Side-chain swaps in an antibody against a DUF3363 protein

The target is a DUF3363 domain-containing protein from Alphaproteobacteria: MSTLGEQLASETGLPHSPAQAGEHVAGVYRRQLTLSSGRFAMIEGLTPDGGLGFQLVPWSREIERKLGQHISGVARAGGGIDWSLGRKRDLGI

The starting binder is an antibody Fv: VH: QVQLVQSGAEVKKPGASVKVSCKGSGYTFRLFSMHWVRQAPGQRLEWIGEIFAQDGNTRYNQKFKGRVTLTVDISASTAYMELSSLRSEDTAVYYCARDNGAFHILNIWGQGTLVTVSS VL: DVVMTQSPLSLPVTPGEPASISCRSSQSLVSSYGYPYLNWYLQKPGQSPQLLIYGVSNRASGVPDRFSGSGSGTDFTLKISRVEAEDVGVYYCMQSLQYPFTFGQGTKVEIK

Residues are numbered sequentially along each chain, not by an antibody scheme. Every structure and outcome here comes from computation, and no affinity has been measured.

The target site joins a helix, carrying Leu8, Glu11 and Thr12, to strands carrying Arg30, Arg31, Leu33, Glu44 and Leu52. The heavy-chain loops span helix and strands, while light-chain tyrosines lie around target Val28, Leu52 and His70. Each mutant is built on and compared with the best design so far, called the reference.

What happens with heavy-chain Phe32 to Thr and light-chain Ser32 to Tyr?

Prediction: Computed binding drops sharply, and the reference stays. In CDR-H1, Phe32 rests against target Leu8, Glu11 and Thr12, whereas light-chain Ser32 has no lasting contact. Losing the ring is a plausible cause, but the mutant cannot be placed reliably and neither swap is tested alone.

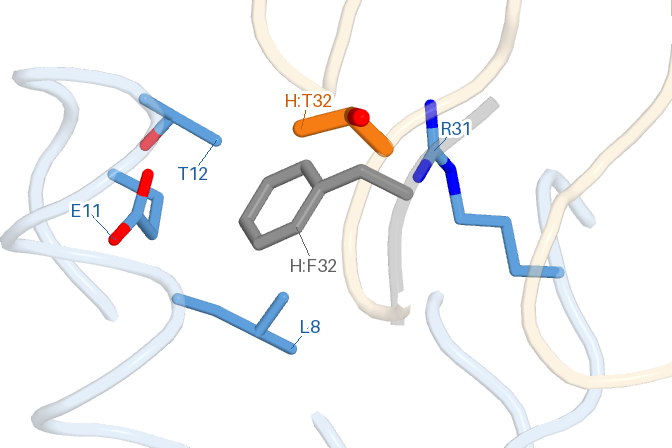
Heavy-chain Phe32 to Thr, with the old side chain gray, the new one orange, and target Leu8, Glu11, Thr12 and Arg31 blue. Dashes in these pictures mark polar contacts in a single prediction; the description keeps to bonds found in a majority of the models.

Does heavy-chain Arg30 to Thr make a difference?

Prediction: The mutant scores level with the reference and is not kept. This CDR-H1 arginine hydrogen-bonds to the backbone of target Thr34, while threonine makes no stable contact. That bond appears dispensable.

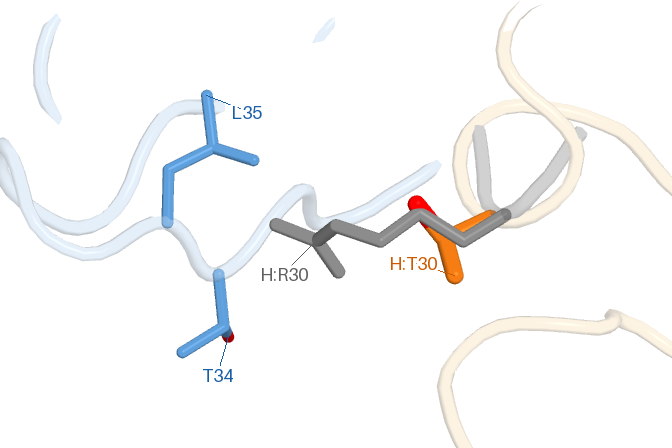
Heavy-chain Arg30 to Thr beside target Thr34 and Leu35.

How about heavy-chain Leu31 to Phe with light-chain Asn58 to His?

Prediction: The pair is predicted to strengthen binding and becomes the reference. Where Leu31 of CDR-H1 only grazes the target, phenylalanine settles against Leu4, Leu8 and Leu33. In CDR-L2, histidine likewise turns a glancing contact with target Leu52 into packing. Both rings probably cover hydrophobic surface more fully, though their contributions cannot be separated.

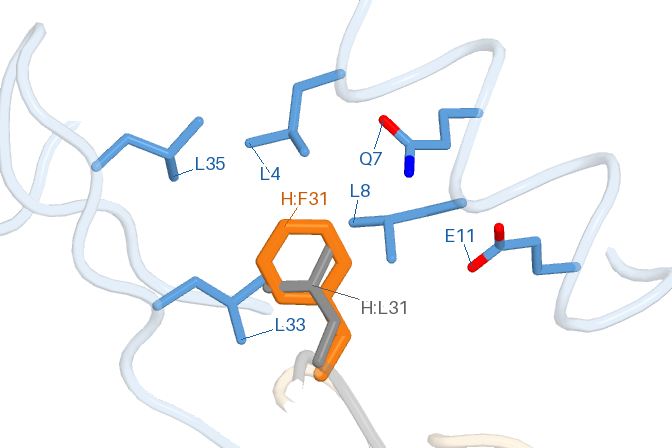
Heavy-chain Leu31 to Phe among target Leu4, Leu8, Leu33 and Leu35.

What follows from heavy-chain Phe31 to Ile and Phe52 to Gln?

Prediction: These swaps are expected to reduce affinity, so both are dropped. Isoleucine still meets target Leu8 and Leu33 but loses Leu4. In CDR-H2, Phe52 lies against target Arg31, which glutamine hardly reaches. An aromatic face suits arginine's flat, charged end, so either lost ring could matter.

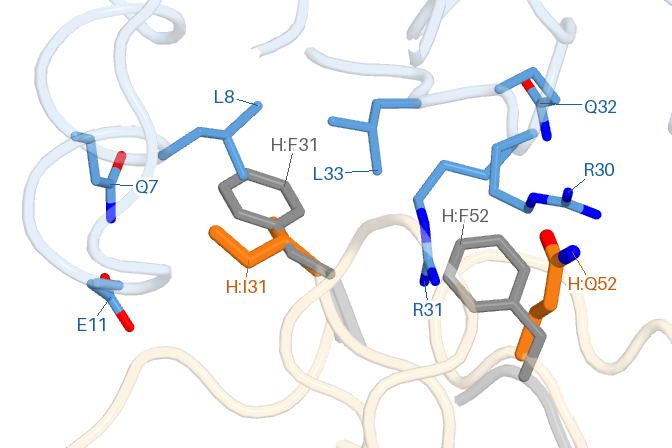
Heavy-chain Phe31 to Ile and Phe52 to Gln near target Leu8, Arg31 and Leu33.

Where does a mutant with heavy-chain Thr28 to Ser and Phe103 to Lys land?

Prediction: It scores below the reference and is set aside. Serine preserves the CDR-H1 hydrogen bonds to target Gln7 and Glu11. In CDR-H3, lysine keeps the backbone bond to target Glu44 but gives up the ring's packing against Leu14, Glu44, Gly45 and Leu52. It also brings positive charge near target Arg30, making it the likelier culprit.

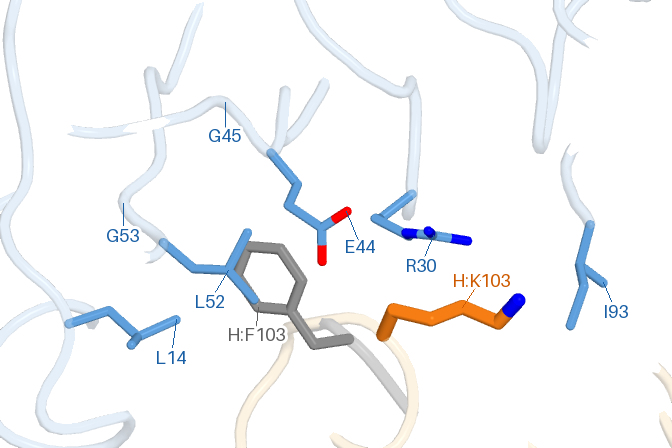
Heavy-chain Phe103 to Lys with target Leu14, Arg30, Glu44, Gly45 and Leu52.

What do light-chain Tyr33 to Leu and Tyr37 to Asn do?

Prediction: Computed binding goes down, and both CDR-L1 tyrosines stay. Leucine touches more of the target than Tyr33 does, adding Gly27, Val28, Glu44 and Gly45 to His70. Asparagine, however, loses the hydrogen bond from Tyr37 to target Glu44, which may outweigh the added packing.

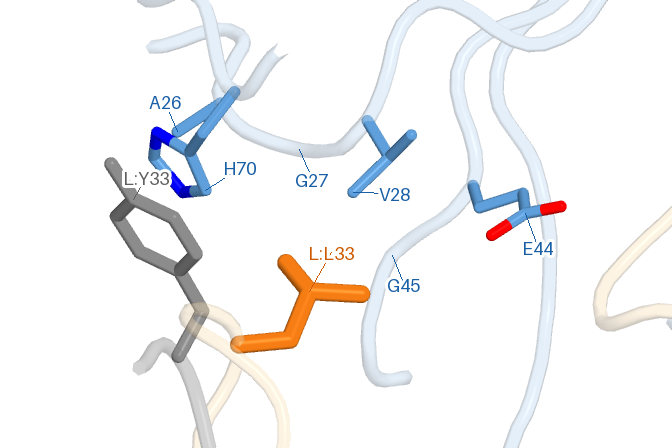
Light-chain Tyr33 to Leu near target Gly27, Val28, Glu44, Gly45 and His70.

And light-chain Val56 to Ile, on its own?

Prediction: The swap is predicted to be advantageous and joins the reference. Neither side chain at this CDR-L2 position stays in contact with the target. Elsewhere, light-chain Tyr35 moves from target Leu52 to Gly27 and Val28, heavy-chain Asn100 gains packing against target Thr12, and heavy-chain Phe103 leaves target Leu14. The effect may be indirect, but the contacts do not settle its cause.

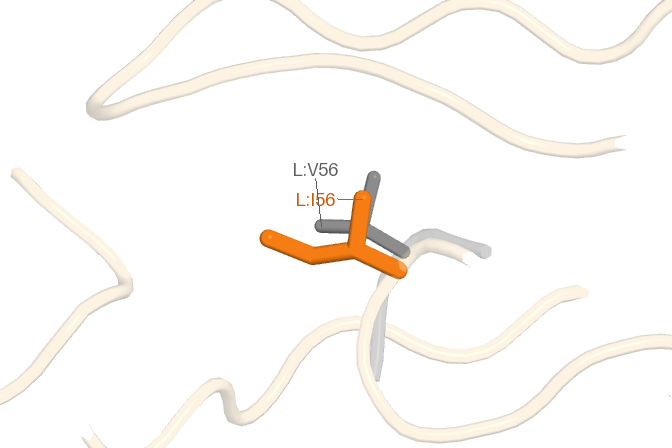
Light-chain Val56 to Ile, with no target residue near enough to draw.

What comes of heavy-chain Asn100 to Thr and Ala102 to Pro?

Prediction: Computed binding goes up, and both CDR-H3 swaps carry forward. Threonine sits against target Thr12, as asparagine does. Alanine only skims the surface, whereas proline nestles against target Leu14, Met42, Glu44 and Phe54, and heavy-chain Ile105 now reaches that same leucine. Proline may fill a hollow and stiffen the loop, though the gain belongs to the pair.

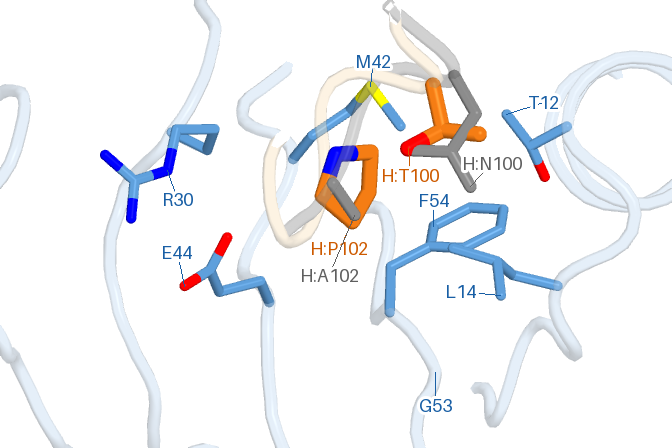
Heavy-chain Asn100 to Thr and Ala102 to Pro with target Thr12, Leu14, Met42, Glu44 and Phe54.

How does heavy-chain Arg30 to Asn fare alongside light-chain Tyr33 to Ala?

Prediction: The pair is predicted to be tolerated, without displacing the reference. The arginine by now only brushes target Thr34 and Leu35, and asparagine holds no contact. Alanine surrenders most of the tyrosine's contact with target His70. Neither original side chain seems essential.

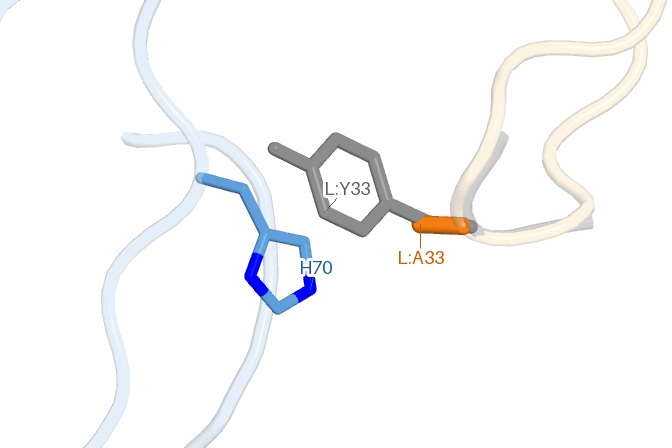
Light-chain Tyr33 to Ala beside target His70.

What should we expect of heavy-chain Phe32 to Arg and Phe103 to Leu?

Prediction: This mutant scores far below the reference and is discarded. Arginine trades packing against target Glu11 and Thr12 for a salt bridge to Glu11. Leucine retains target Glu44 and Leu52 but loses Gly45. The new charge pair apparently cannot make up for removing the two rings.

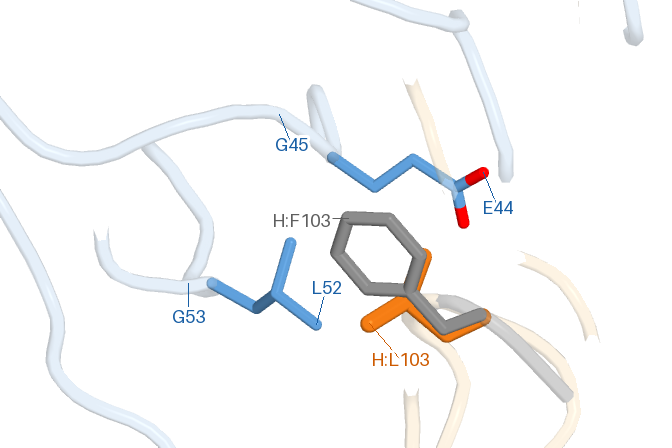
Heavy-chain Phe103 to Leu with target Glu44, Gly45, Leu52 and Gly53.

What if the only swap is heavy-chain Gly101 to Lys?

Prediction: It is predicted to be severely damaging, so glycine remains. This CDR-H3 glycine lies just at the edge of target Arg30 and Glu44, and the mutant yields no dependable bound structure. A long, positive side chain may be both crowded and repelled near the target's arginines.

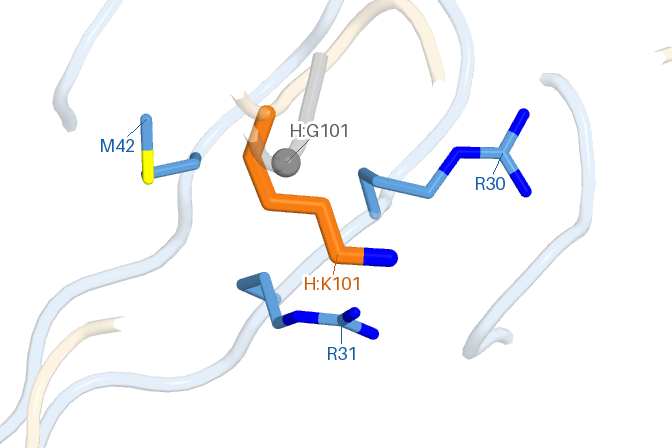
Heavy-chain Gly101 to Lys, laid onto the reference pose, near target Arg30, Arg31 and Met42.

How do heavy-chain Phe31 to Tyr and light-chain Tyr33 to Phe compare with the reference?

Prediction: Computed binding is essentially unchanged, and the reference stands. The heavy-chain ring covers target Leu4, Leu8, Leu33 and Leu35 either way, and the light-chain ring still meets target His70. The hydroxyl groups seem to matter little.

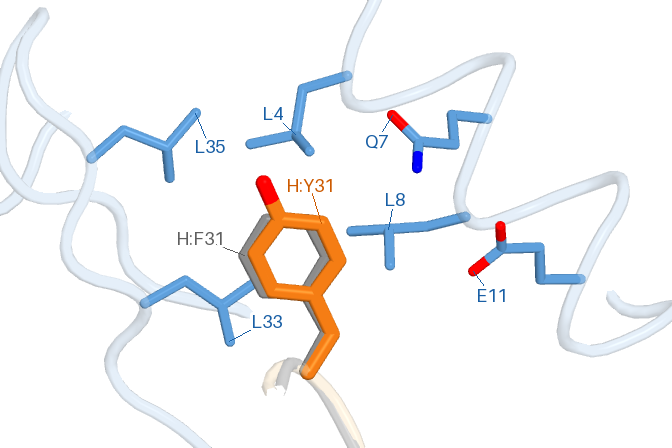
Heavy-chain Phe31 to Tyr among target Leu4, Leu8, Leu33 and Leu35.

What about heavy-chain Gln54 to Leu with Pro102 to Met?

Prediction: Together they are expected to reduce affinity greatly, and neither is kept. In CDR-H2, Gln54 hydrogen-bonds to the backbone of target Gln32 and Thr34. Leucine lies against target Leu33 and Leu35, but its side chain cannot form those bonds. Methionine keeps all of proline's partners and adds target Arg30. Lost hydrogen bonds, a looser loop or both could be responsible.

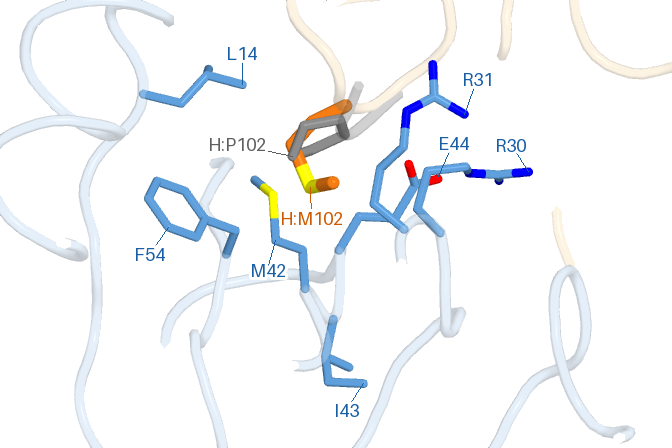
Heavy-chain Pro102 to Met with target Leu14, Arg30, Met42, Glu44 and Phe54.

Where do heavy-chain Gly101 to Asn and Asn107 to Asp lead?

Prediction: The mutant scores about even with the reference, which is retained. The new Asn101 hydrogen-bonds to target Arg31, but heavy-chain Asp99 loses its salt bridge to that arginine. Further along CDR-H3, Asp107 lacks asparagine's bond to the backbone of target Thr12. Gains and losses may cancel.

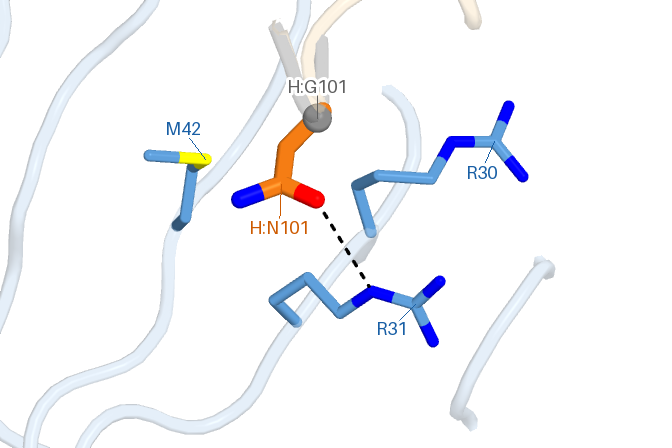
Heavy-chain Gly101 to Asn near target Arg30, Arg31 and Met42.

What is the effect of heavy-chain Thr100 to His and Gly101 to Tyr?

Prediction: The pair is predicted to weaken binding greatly and is left behind. Histidine keeps threonine's contact with target Thr12, bonds to its backbone and reaches Leu14. Tyrosine engages target Val28, Arg30 and Gly68. Yet the antibody shifts, and heavy-chain Tyr27, Phe31 and Gln54 lose contacts with target Glu11, Leu33 and Gln32, respectively. Making room for the added bulk probably disturbs the wider fit.

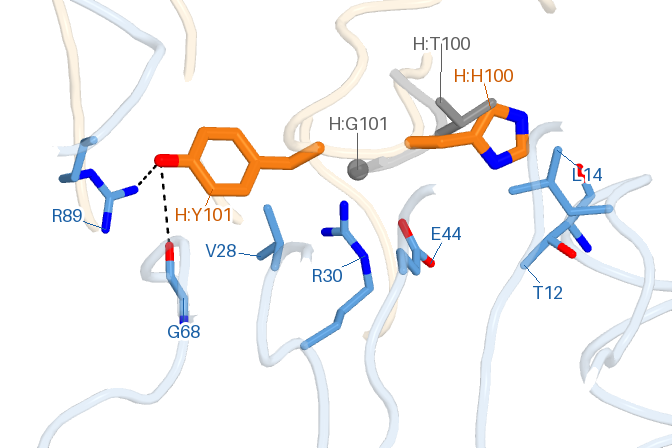
Heavy-chain Thr100 to His and Gly101 to Tyr, with the old binder laid onto the new pose, near target Thr12, Leu14, Val28, Arg30 and Gly68.

How does the design respond to heavy-chain Pro102 to Leu and Phe103 to Thr?

Prediction: Computed binding falls steeply, and the reference holds. Leucine touches the same target residues as proline. Threonine, however, loses the packing against target Glu44, Gly45 and Leu52 along with the backbone bond to Glu44. Heavy-chain Thr100, His104 and Ile105 also lose packing, suggesting that much of CDR-H3 is unsettled.

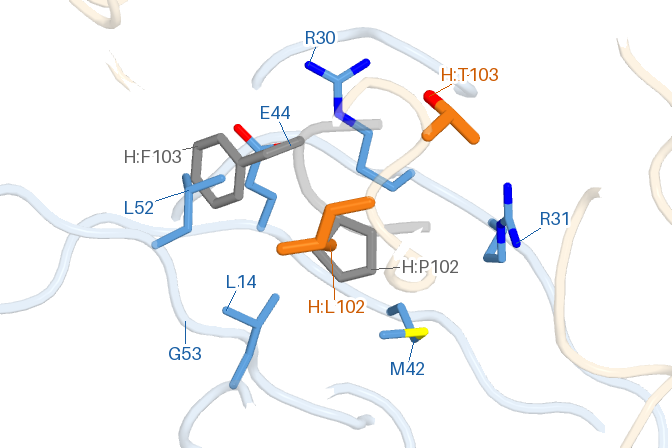
Heavy-chain Pro102 to Leu and Phe103 to Thr with target Leu14, Arg30, Met42, Glu44 and Leu52.

The best design overall carries heavy-chain Leu31 to Phe, Asn100 to Thr and Ala102 to Pro, with light-chain Val56 to Ile and Asn58 to His. It scores far above the start, and its interface is modelled with confidence.

Its sequence is: VH: QVQLVQSGAEVKKPGASVKVSCKGSGYTFRFFSMHWVRQAPGQRLEWIGEIFAQDGNTRYNQKFKGRVTLTVDISASTAYMELSSLRSEDTAVYYCARDTGPFHILNIWGQGTLVTVSS VL: DVVMTQSPLSLPVTPGEPASISCRSSQSLVSSYGYPYLNWYLQKPGQSPQLLIYGISHRASGVPDRFSGSGSGTDFTLKISRVEAEDVGVYYCMQSLQYPFTFGQGTKVEIK

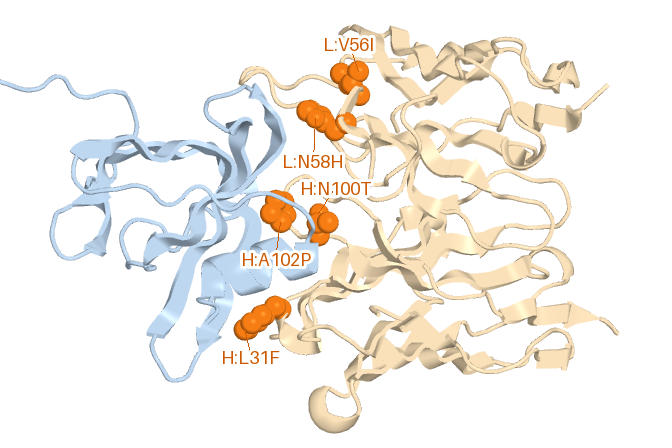
The whole final complex, with the target pale blue, the antibody pale orange and the side chains that differ from the start as orange spheres.

What, then, does this target want? The predictions favor close cover of its hydrophobic patches: Phe or Tyr at heavy-chain 31 over the leucine cluster, Pro at heavy-chain 102 against target Leu14, Met42 and Phe54, and Phe at heavy-chain 32, 52 and 103. Heavy-chain Thr100 and light-chain His58 and Ile56 accompany these. Most of this evidence comes from paired swaps, and only Ile56 shows a gain by itself.

The favored designs also keep their polar anchors: heavy-chain Thr28 to target Gln7 and Glu11, heavy-chain Gln54 to the target's strand backbone, and both light-chain Tyr37 and the heavy-chain Phe103 backbone to target Glu44. Heavy-chain 101 appears to need a small residue, Gly or perhaps Asn, while heavy-chain 30 and light-chain 33 look permissive. The predictions disfavor lysine near target Arg30, bulk at heavy-chain 101, and giving up a well-seated heavy-chain ring, even when new contacts appear in exchange.